# Minibinder substitutions at a glutaredoxin interface

The target is glutaredoxin from Magnoliopsida.

Target sequence: MAMNKAKELVSTNPVVVFSKTSCPFCVKVKQLLNQLGAKYTTVELDTEKDGGEIQSALHEWTGQRTVPNVFIGGNHIGGCDKTTGMHQEGKLVPLLADAGAVASASASA

Starting binder sequence: SKYASEEEFRRLKRILDDMGIYPEDLKYIKDEEDIDMYVNMAVKVLRAGPITFREFERFLYMAALKMGLTDERYRRIIERILEKLRRRLAQ

Folding the sequences together gives this model.
């Protein structure tokens, strides 16, 4: 149930951030996505009835126990360090655009 | 000692883990903006009262040790966090 729920969320949304409301680096990831104008879905595991079960499922599925746990275009990205690192390398915005999470820049360089 | 004992660290880690706060987070603190964000979280946690400032301080030092973050840069980051935190809690 929780595994299917996690996979459904990831497959049906361009960006999913599994998060907890008290988590500092969850805030950092959300702020970055906000700055980029990205559409994203947040799942606050500390407020979900089955949040612990979802977190365990994510750990089993991806090997990552911690939040933030980020998926873009159905693909596991990782946590805050991986997400911000991809941005610093110029890879995050293209990935978000490919997933339909940001408006594509038409005819721009 | 400024380091949590093994038993104390396990207890503090469990409490903080439930809140989405991990020893590994220290690896991701790179600049003053990250420090401020981490301090904002710490203020909220300490005001809510699951752990004390002294316990959080001891957690940070032990977390850094366990993560192998023992160089001068991380020592300065931890000291900066604690300095800012102490000032915020005194307000």
């Amino acid at each position: 149930m929780a595994m299917n729920k996690a996979k459904e969320l990831v497959s049906t949304n361009p960006v999913v951030v599994f998060s907890k409301t008290s988590c500092p680096f969850c805030v950092k990831v959300k702020q970055l996505l906000n700055q980029l104008g990205a559409k994203y879905t947040t799942v606050e595991l500390d407020t979900e009835k089955d949040g612990g079960e979802i977190q365990s499922a994510l750990h089993e599925w991806t090997g990552q126990r911690t939040v933030p746990n980020v998926f873009i275009g159905g693909n596991h990205i990782g946590g805050c360090d991986k997400t911000t690192g991809m941005h610093q390398e110029g890879k995050l915005v293209p990935l978000l655009a490919d997933a339909g999470a940001v408006a594509s820049a038409s005819a721009s360089a | 000692s400024k380091y949590a004992s093994e038993e104390e660290f396990r207890r503090l880690k469990r409490i903080l883990d439930d809140m989405g706060i991990y020893p590994e987070d220290l690896k991701y603190i790179k600049d003053e903006e990250d420090i401020d964000m981490y301090v904002n979280m710490a203020v909220k946690v300490l005001r809510a009262g699951p752990i004390t400032f002294r316990e959080f301080e001891r957690f940070l030092y032990m977390a850094a040790l366990k993560m192998g973050l023992t160089d001068e840069r991380y020592r300065r980051i931890i000291e900066r966090i604690l300095e800012k935190l102490r000032r915020r809690l005194a307000q």

All structures and binding changes described here are computed predictions, and none has been checked by experiment.

## Helices 1, 2 and 3

Q: The starting design is the first incumbent, meaning the best design so far. What does M19Y in its helix 1 do?

A: It is predicted to weaken binding, so the incumbent stays. Both methionine and tyrosine rest against target S22 and form a backbone hydrogen bond with it. These contacts do not explain the drop.

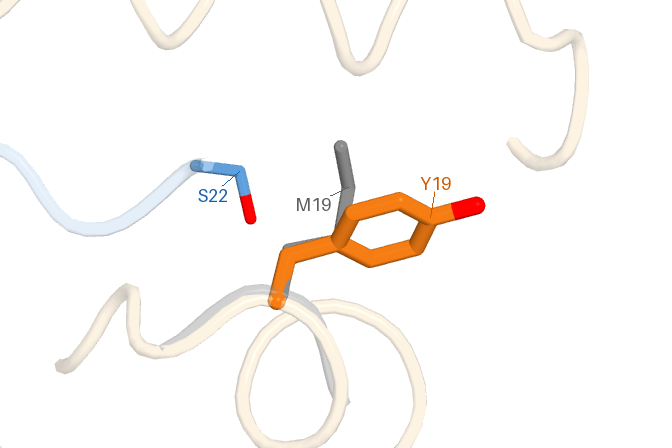
M19Y beside target S22, with the old side chain in gray, the new one in orange and the target in blue. Each close-up shows one of several predicted models, with close polar atoms joined by dashes; the text follows the consensus of the predictions, so the two can differ.

Q: How does D25A in binder helix 2 fare?

A: Computed binding goes down sharply, and D25 is kept. The aspartate lies against target F25, whereas the alanine design cannot be placed on the target with confidence. D25 may support the local structure as well as touch the ring, but the cause is uncertain.

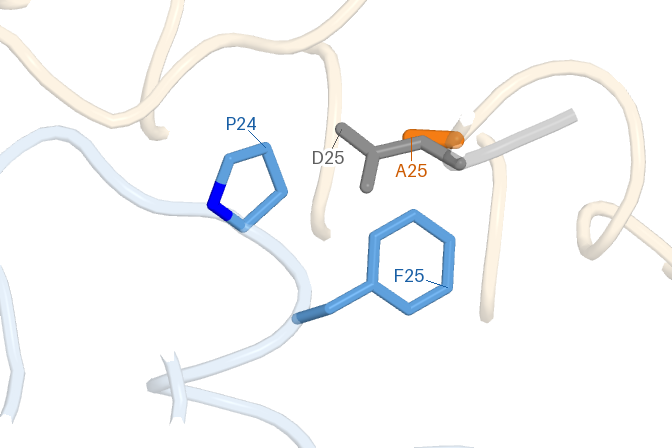
D25A with target P24 and F25.

Q: What follows from the charge reversal D34K in binder helix 3?

A: The design is predicted to bind far worse and is set aside. Binder D34 forms a salt bridge with target K28, while lysine only grazes target F25. Binder I29 also loses its contact with target F25, and binder M37 and Y38 lose theirs with target P24. New salt bridges, from binder E24 to target R65 and binder E33 to target K28, do not compensate. Reversing the charge probably shifts the binder on the target surface.

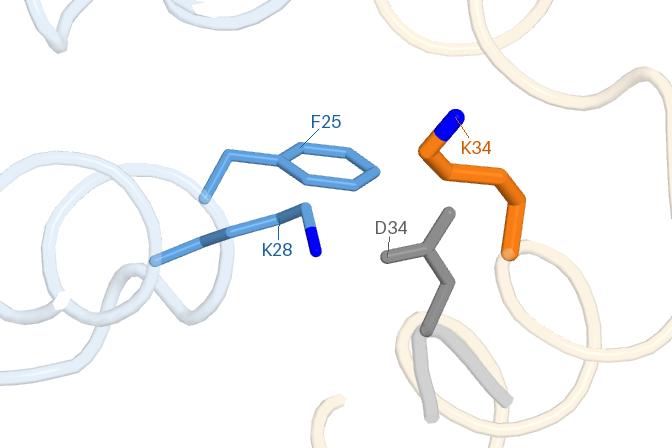
D34K with target F25 and K28.

## The loop after helix 1, and helix 3

Q: What is the effect of G20D in the binder loop?

A: It is expected to hurt badly, so glycine stays. G20 sits in light contact with target K20, S22, C23, P24 and V67, and with aspartate no reliable complex emerges. There may be no room for a side chain, or the loop may need a backbone shape that glycine adopts most easily.

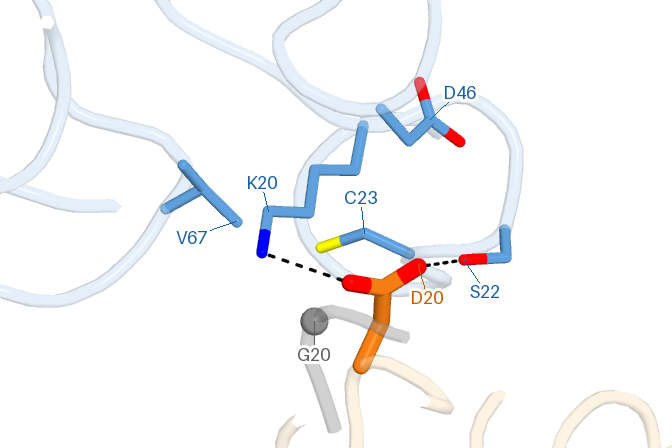
G20D with target K20, S22, C23, D46 and V67.

Q: How does M41W in binder helix 3 compare with the incumbent?

A: Computed binding goes down, and the incumbent stands. Methionine touches target P24, while tryptophan also reaches target S22 and V27, and binder E24 gains a salt bridge with target R65. Despite the added contacts, the large ring may keep the helix from settling well.

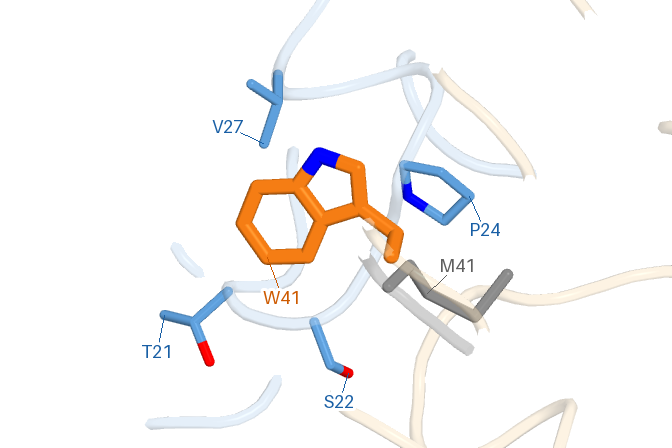
M41W with target T21, S22, P24 and V27.

Q: And M41G at the same position?

A: This substitution is predicted to strengthen binding, and the design becomes the incumbent. Glycine trades methionine's packing against target P24 for faint contact with S22 and P24. Meanwhile binder K44 gains a hydrogen bond to the backbone of target T21 and settles against target S22. Read alongside tryptophan, this suggests that less bulk lets helix 3 approach the target loop.

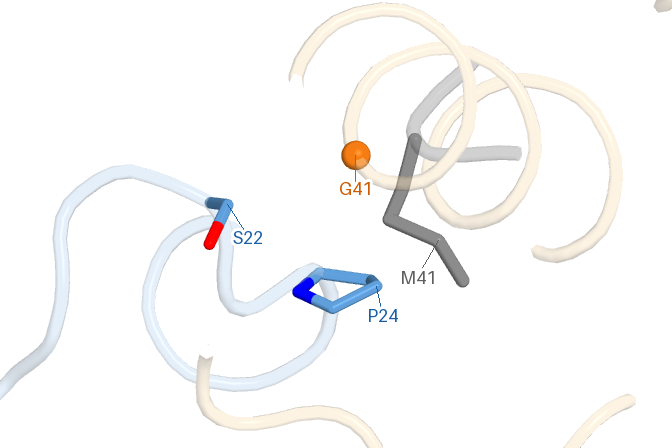
M41G with target S22 and P24.

Q: With M41G in place, what does G20F do in the binder loop?

A: The design is predicted to bind much worse and is dropped. Glycine skims target K20, C23, P24 and V67, but the phenylalanine design finds no dependable placement. An acidic and an aromatic side chain fare alike, which points to a need for glycine's small size or backbone freedom.

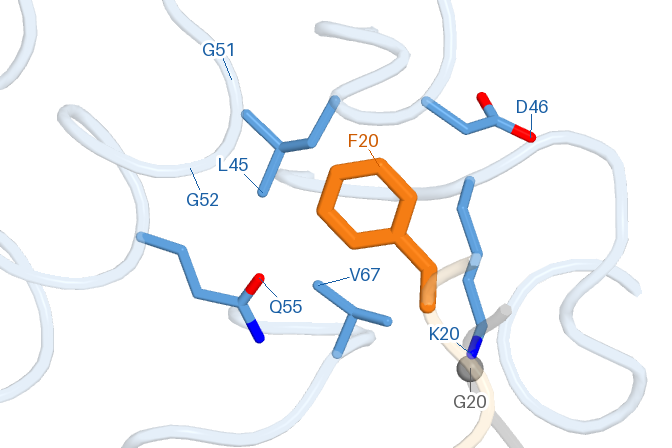
G20F with target residues including K20, D46, Q55 and V67.

## The end of helix 1

Q: What happens with D18Y in the binder?

A: It is expected to hurt, and D18 remains. The aspartate residue has a backbone hydrogen bond with target K20, which tyrosine reduces to a glancing contact. The bulky ring may fit poorly at this helix end.

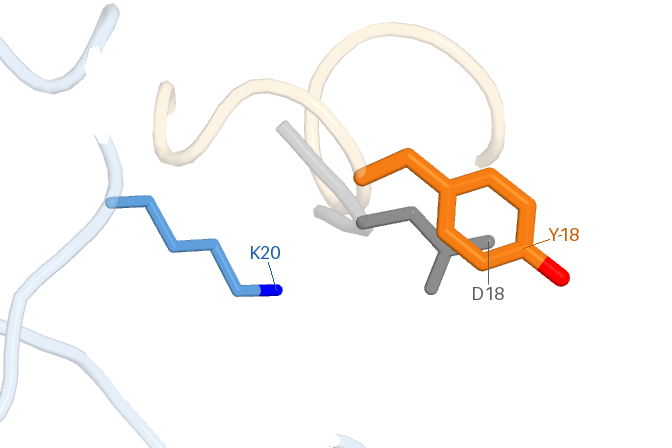
D18Y with target K20.

Q: How does M19Y fare on the incumbent carrying M41G?

A: Computed binding goes up, making M19Y+M41G the incumbent. Here methionine offers only a backbone hydrogen bond to target S22. Tyrosine keeps that bond, leans against S22 and adds a hydrogen bond between its backbone and that of target C23. Binder K13 also no longer sits near the like charge of target R65.

The same substitution is predicted to weaken the starting design, and the two backgrounds differ only at position 41. Removing that methionine plausibly makes room for tyrosine to sit well.

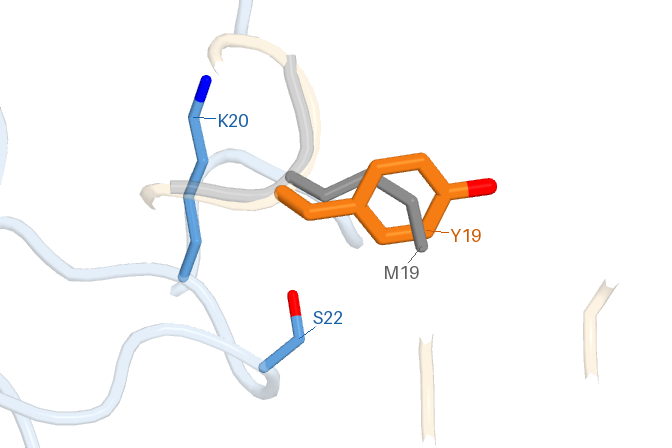
M19Y with target K20 and S22.

## Helix 3 at positions 34 and 37

Q: What does D34A do to the binder?

A: It is predicted to weaken binding greatly, so D34 is retained. Alanine loses the salt bridge with target K28 and makes no lasting contact of its own. Binder I21 and Y38 both come away from target P24, although binder D17 gains a hydrogen bond to target Q55. Together with D34K, this suggests that the salt bridge helps hold the neighboring nonpolar contacts in register.

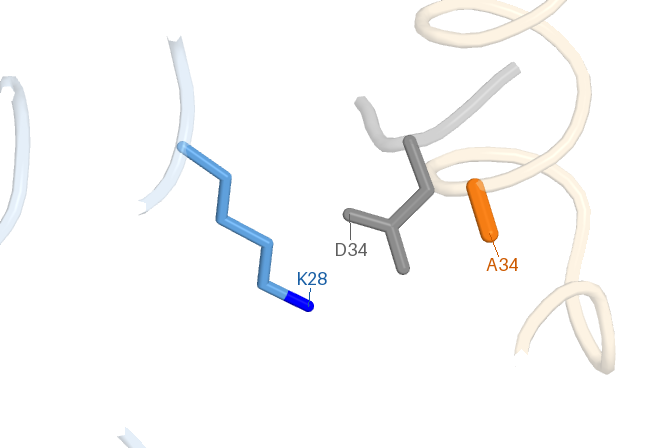
D34A with target K28.

Q: How does the binder respond to M37L?

A: The design is predicted to bind better, and M19Y+M37L+M41G becomes the incumbent. Methionine lies against target P24, V27 and K28, while leucine keeps V27 and K28. Leucine is branched and less flexible, so it may fit more neatly against the valine and the hydrocarbon stem of the lysine.

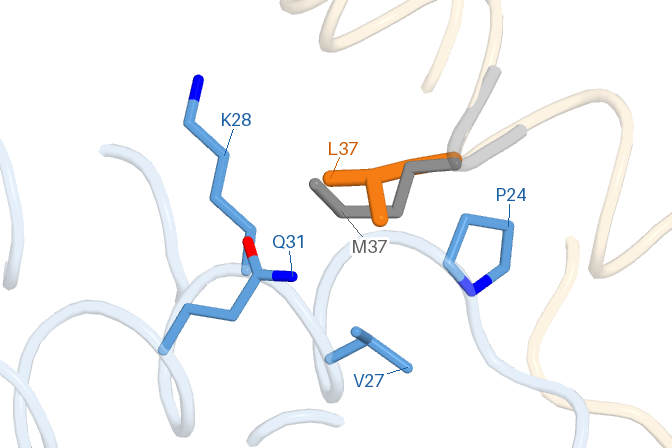
M37L with target P24, V27, K28 and Q31.

Q: What comes of L37H at that position?

A: Computed binding goes down, and leucine stays. Histidine retains contact with target K28, exchanges V27 for P24 and forms a hydrogen bond to target Q31. That bond apparently does not repay the cost of placing a polar ring on a largely nonpolar patch.

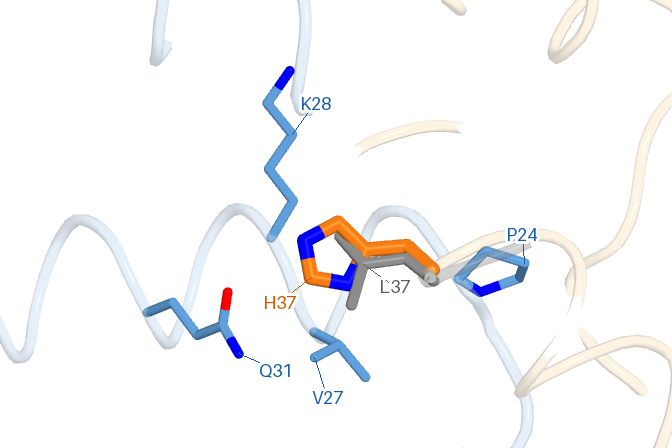
L37H with target P24, V27, K28 and Q31.

## Helix 2 and the end of helix 1

Q: What is the result of Y28A in binder helix 2?

A: Predicted binding is about the same, and the incumbent is kept. Tyrosine lies against target F25 and D81, while alanine still reaches F25. The ring and its contact with D81 therefore seem to add little.

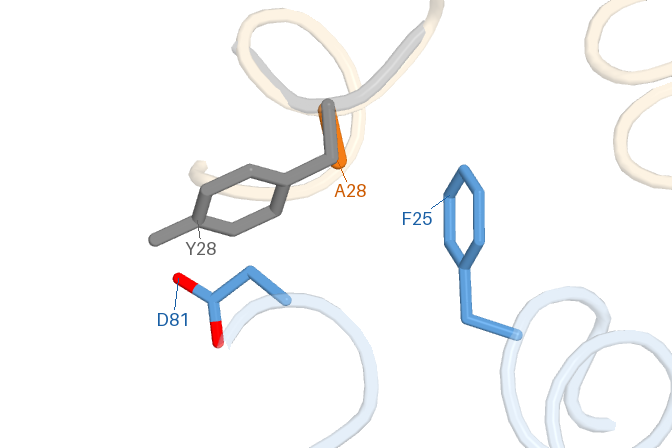
Y28A with target F25 and D81.

Q: What does D18S do in binder helix 1?

A: Computed binding hardly moves, so the substitution is not carried forward. In this incumbent, D18 only brushes target K20 and D46. With serine there is a backbone hydrogen bond to K20, but it brings no clear predicted benefit.

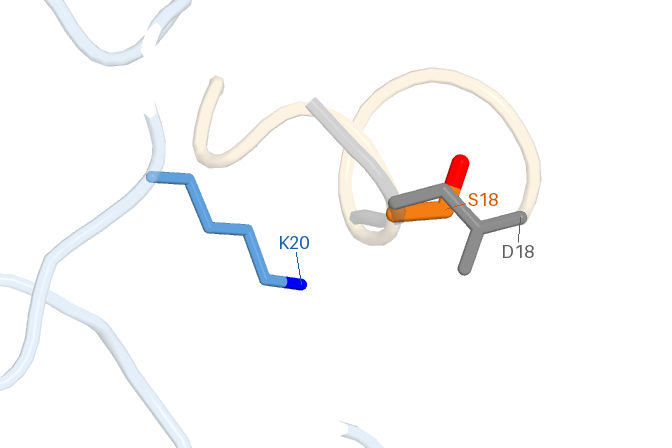
D18S with target K20.

Q: And D18Q?

A: It is expected neither to help nor to hurt, and D18 stays. Glutamine, like aspartate, makes only marginal contact with target K20 and D46. The position appears to accept modest polar side chains without needing a charge. Tyrosine's predicted cost, seen on an earlier incumbent, may reflect its bulk.

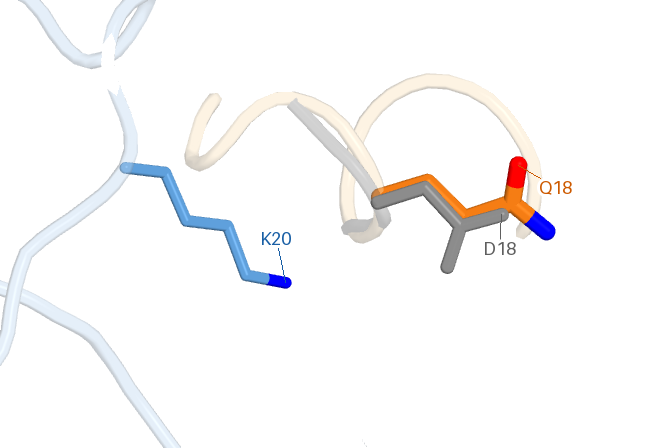
D18Q with target K20.

## Helix 3 at positions 37 and 44

Q: How does a design with L37A compare?

A: It is predicted to bind far worse, so L37 remains. Leucine's packing against target V27 and K28 disappears, leaving alanine in faint contact with target P24. A methyl group is probably too short to cover the surface that leucine and methionine reach.

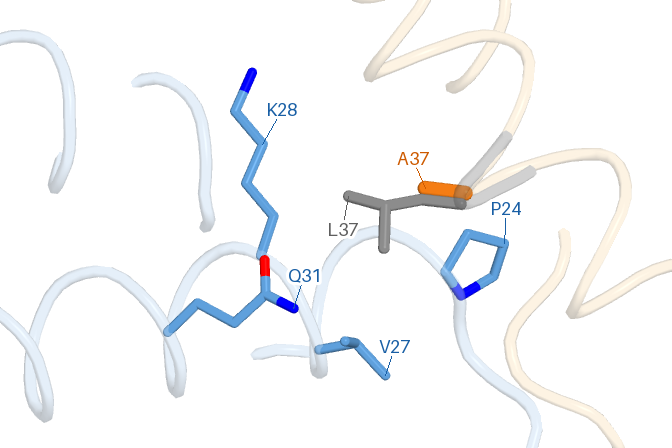
L37A with target P24, V27, K28 and Q31.

Q: What is the effect of K44R, farther along binder helix 3?

A: Computed binding is essentially unchanged, and lysine is kept. Arginine preserves lysine's hydrogen bond to the backbone of target T21 and its contact with target S22. It adds further hydrogen bonding and packing with T21, to no evident advantage.

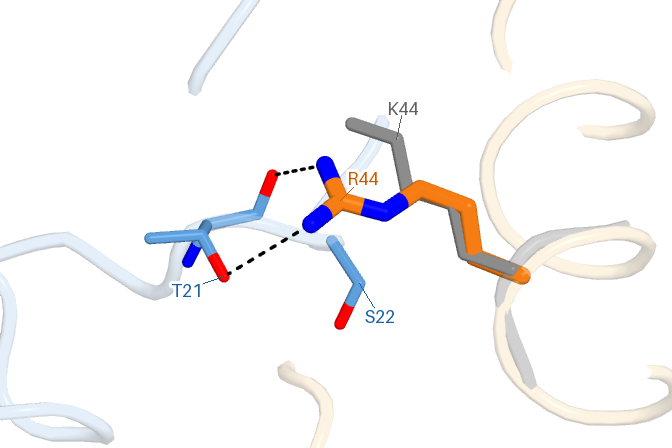
K44R with target T21 and S22.

Q: What about K44L?

A: The design is predicted to bind about as well as the incumbent, which stays. Leucine loses the hydrogen bond to target T21 but still rests on target S22. Lysine, arginine and leucine all share the S22 contact, so neither the charge nor the hydrogen bond appears essential. The benefit of M41G may therefore owe little to that bond.

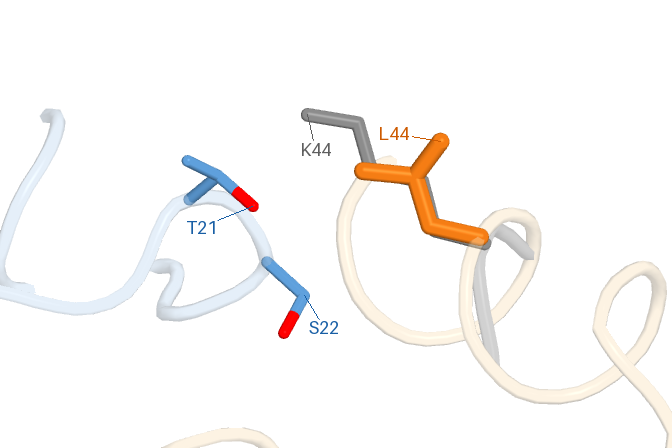
K44L with target T21 and S22.

## The whole interface

The best design overall is M19Y+M37L+M41G, which is predicted to bind far better than the starting design and has a confidently modelled interface.

Final binder sequence: SKYASEEEFRRLKRILDDYGIYPEDLKYIKDEEDIDLYVNGAVKVLRAGPITFREFERFLYMAALKMGLTDERYRRIIERILEKLRRRLAQ

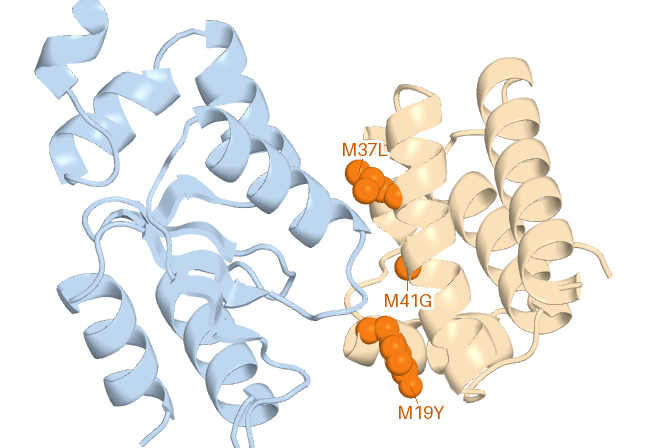
The final complex, with the target in pale blue, the binder in pale orange and the M19Y+M37L+M41G positions as orange spheres.

Along the target helix bearing P24, F25, V27 and K28, the predictions favor nonpolar cover beside a salt bridge. Binder position 34 calls for an acidic side chain, here aspartate, to pair with target K28. Position 37 does best with leucine against target V27 and K28. Binder D25, Y28 and I29 meet target F25, where D25 is worth keeping and the ring of Y28 seems dispensable. Binder I21 and Y38 cover target P24.

Around target K20 to C23, the predictions favor a close approach, with glycine at binder positions 20 and 41 and, once G41 is present, tyrosine at 19. Position 18 accepts aspartate, serine or glutamine, and position 44 accepts lysine, arginine or leucine.

Elsewhere in the model, binder D17 forms salt bridges with target K20 and R65 and a hydrogen bond with target Q55. Binder Y22 lies against target T66 and V67 and hydrogen bonds to the V67 backbone. No substitution tests binder D17, I21, Y22, I29 or Y38, so their value is inferred from contacts alone.

The predictions argue against replacing binder G20, trimming D25 or L37 to alanine, removing or reversing the charge at 34, placing histidine at 37, or putting a large ring at 18 or 41. They favor side chains that fit the available space over those that merely add contacts.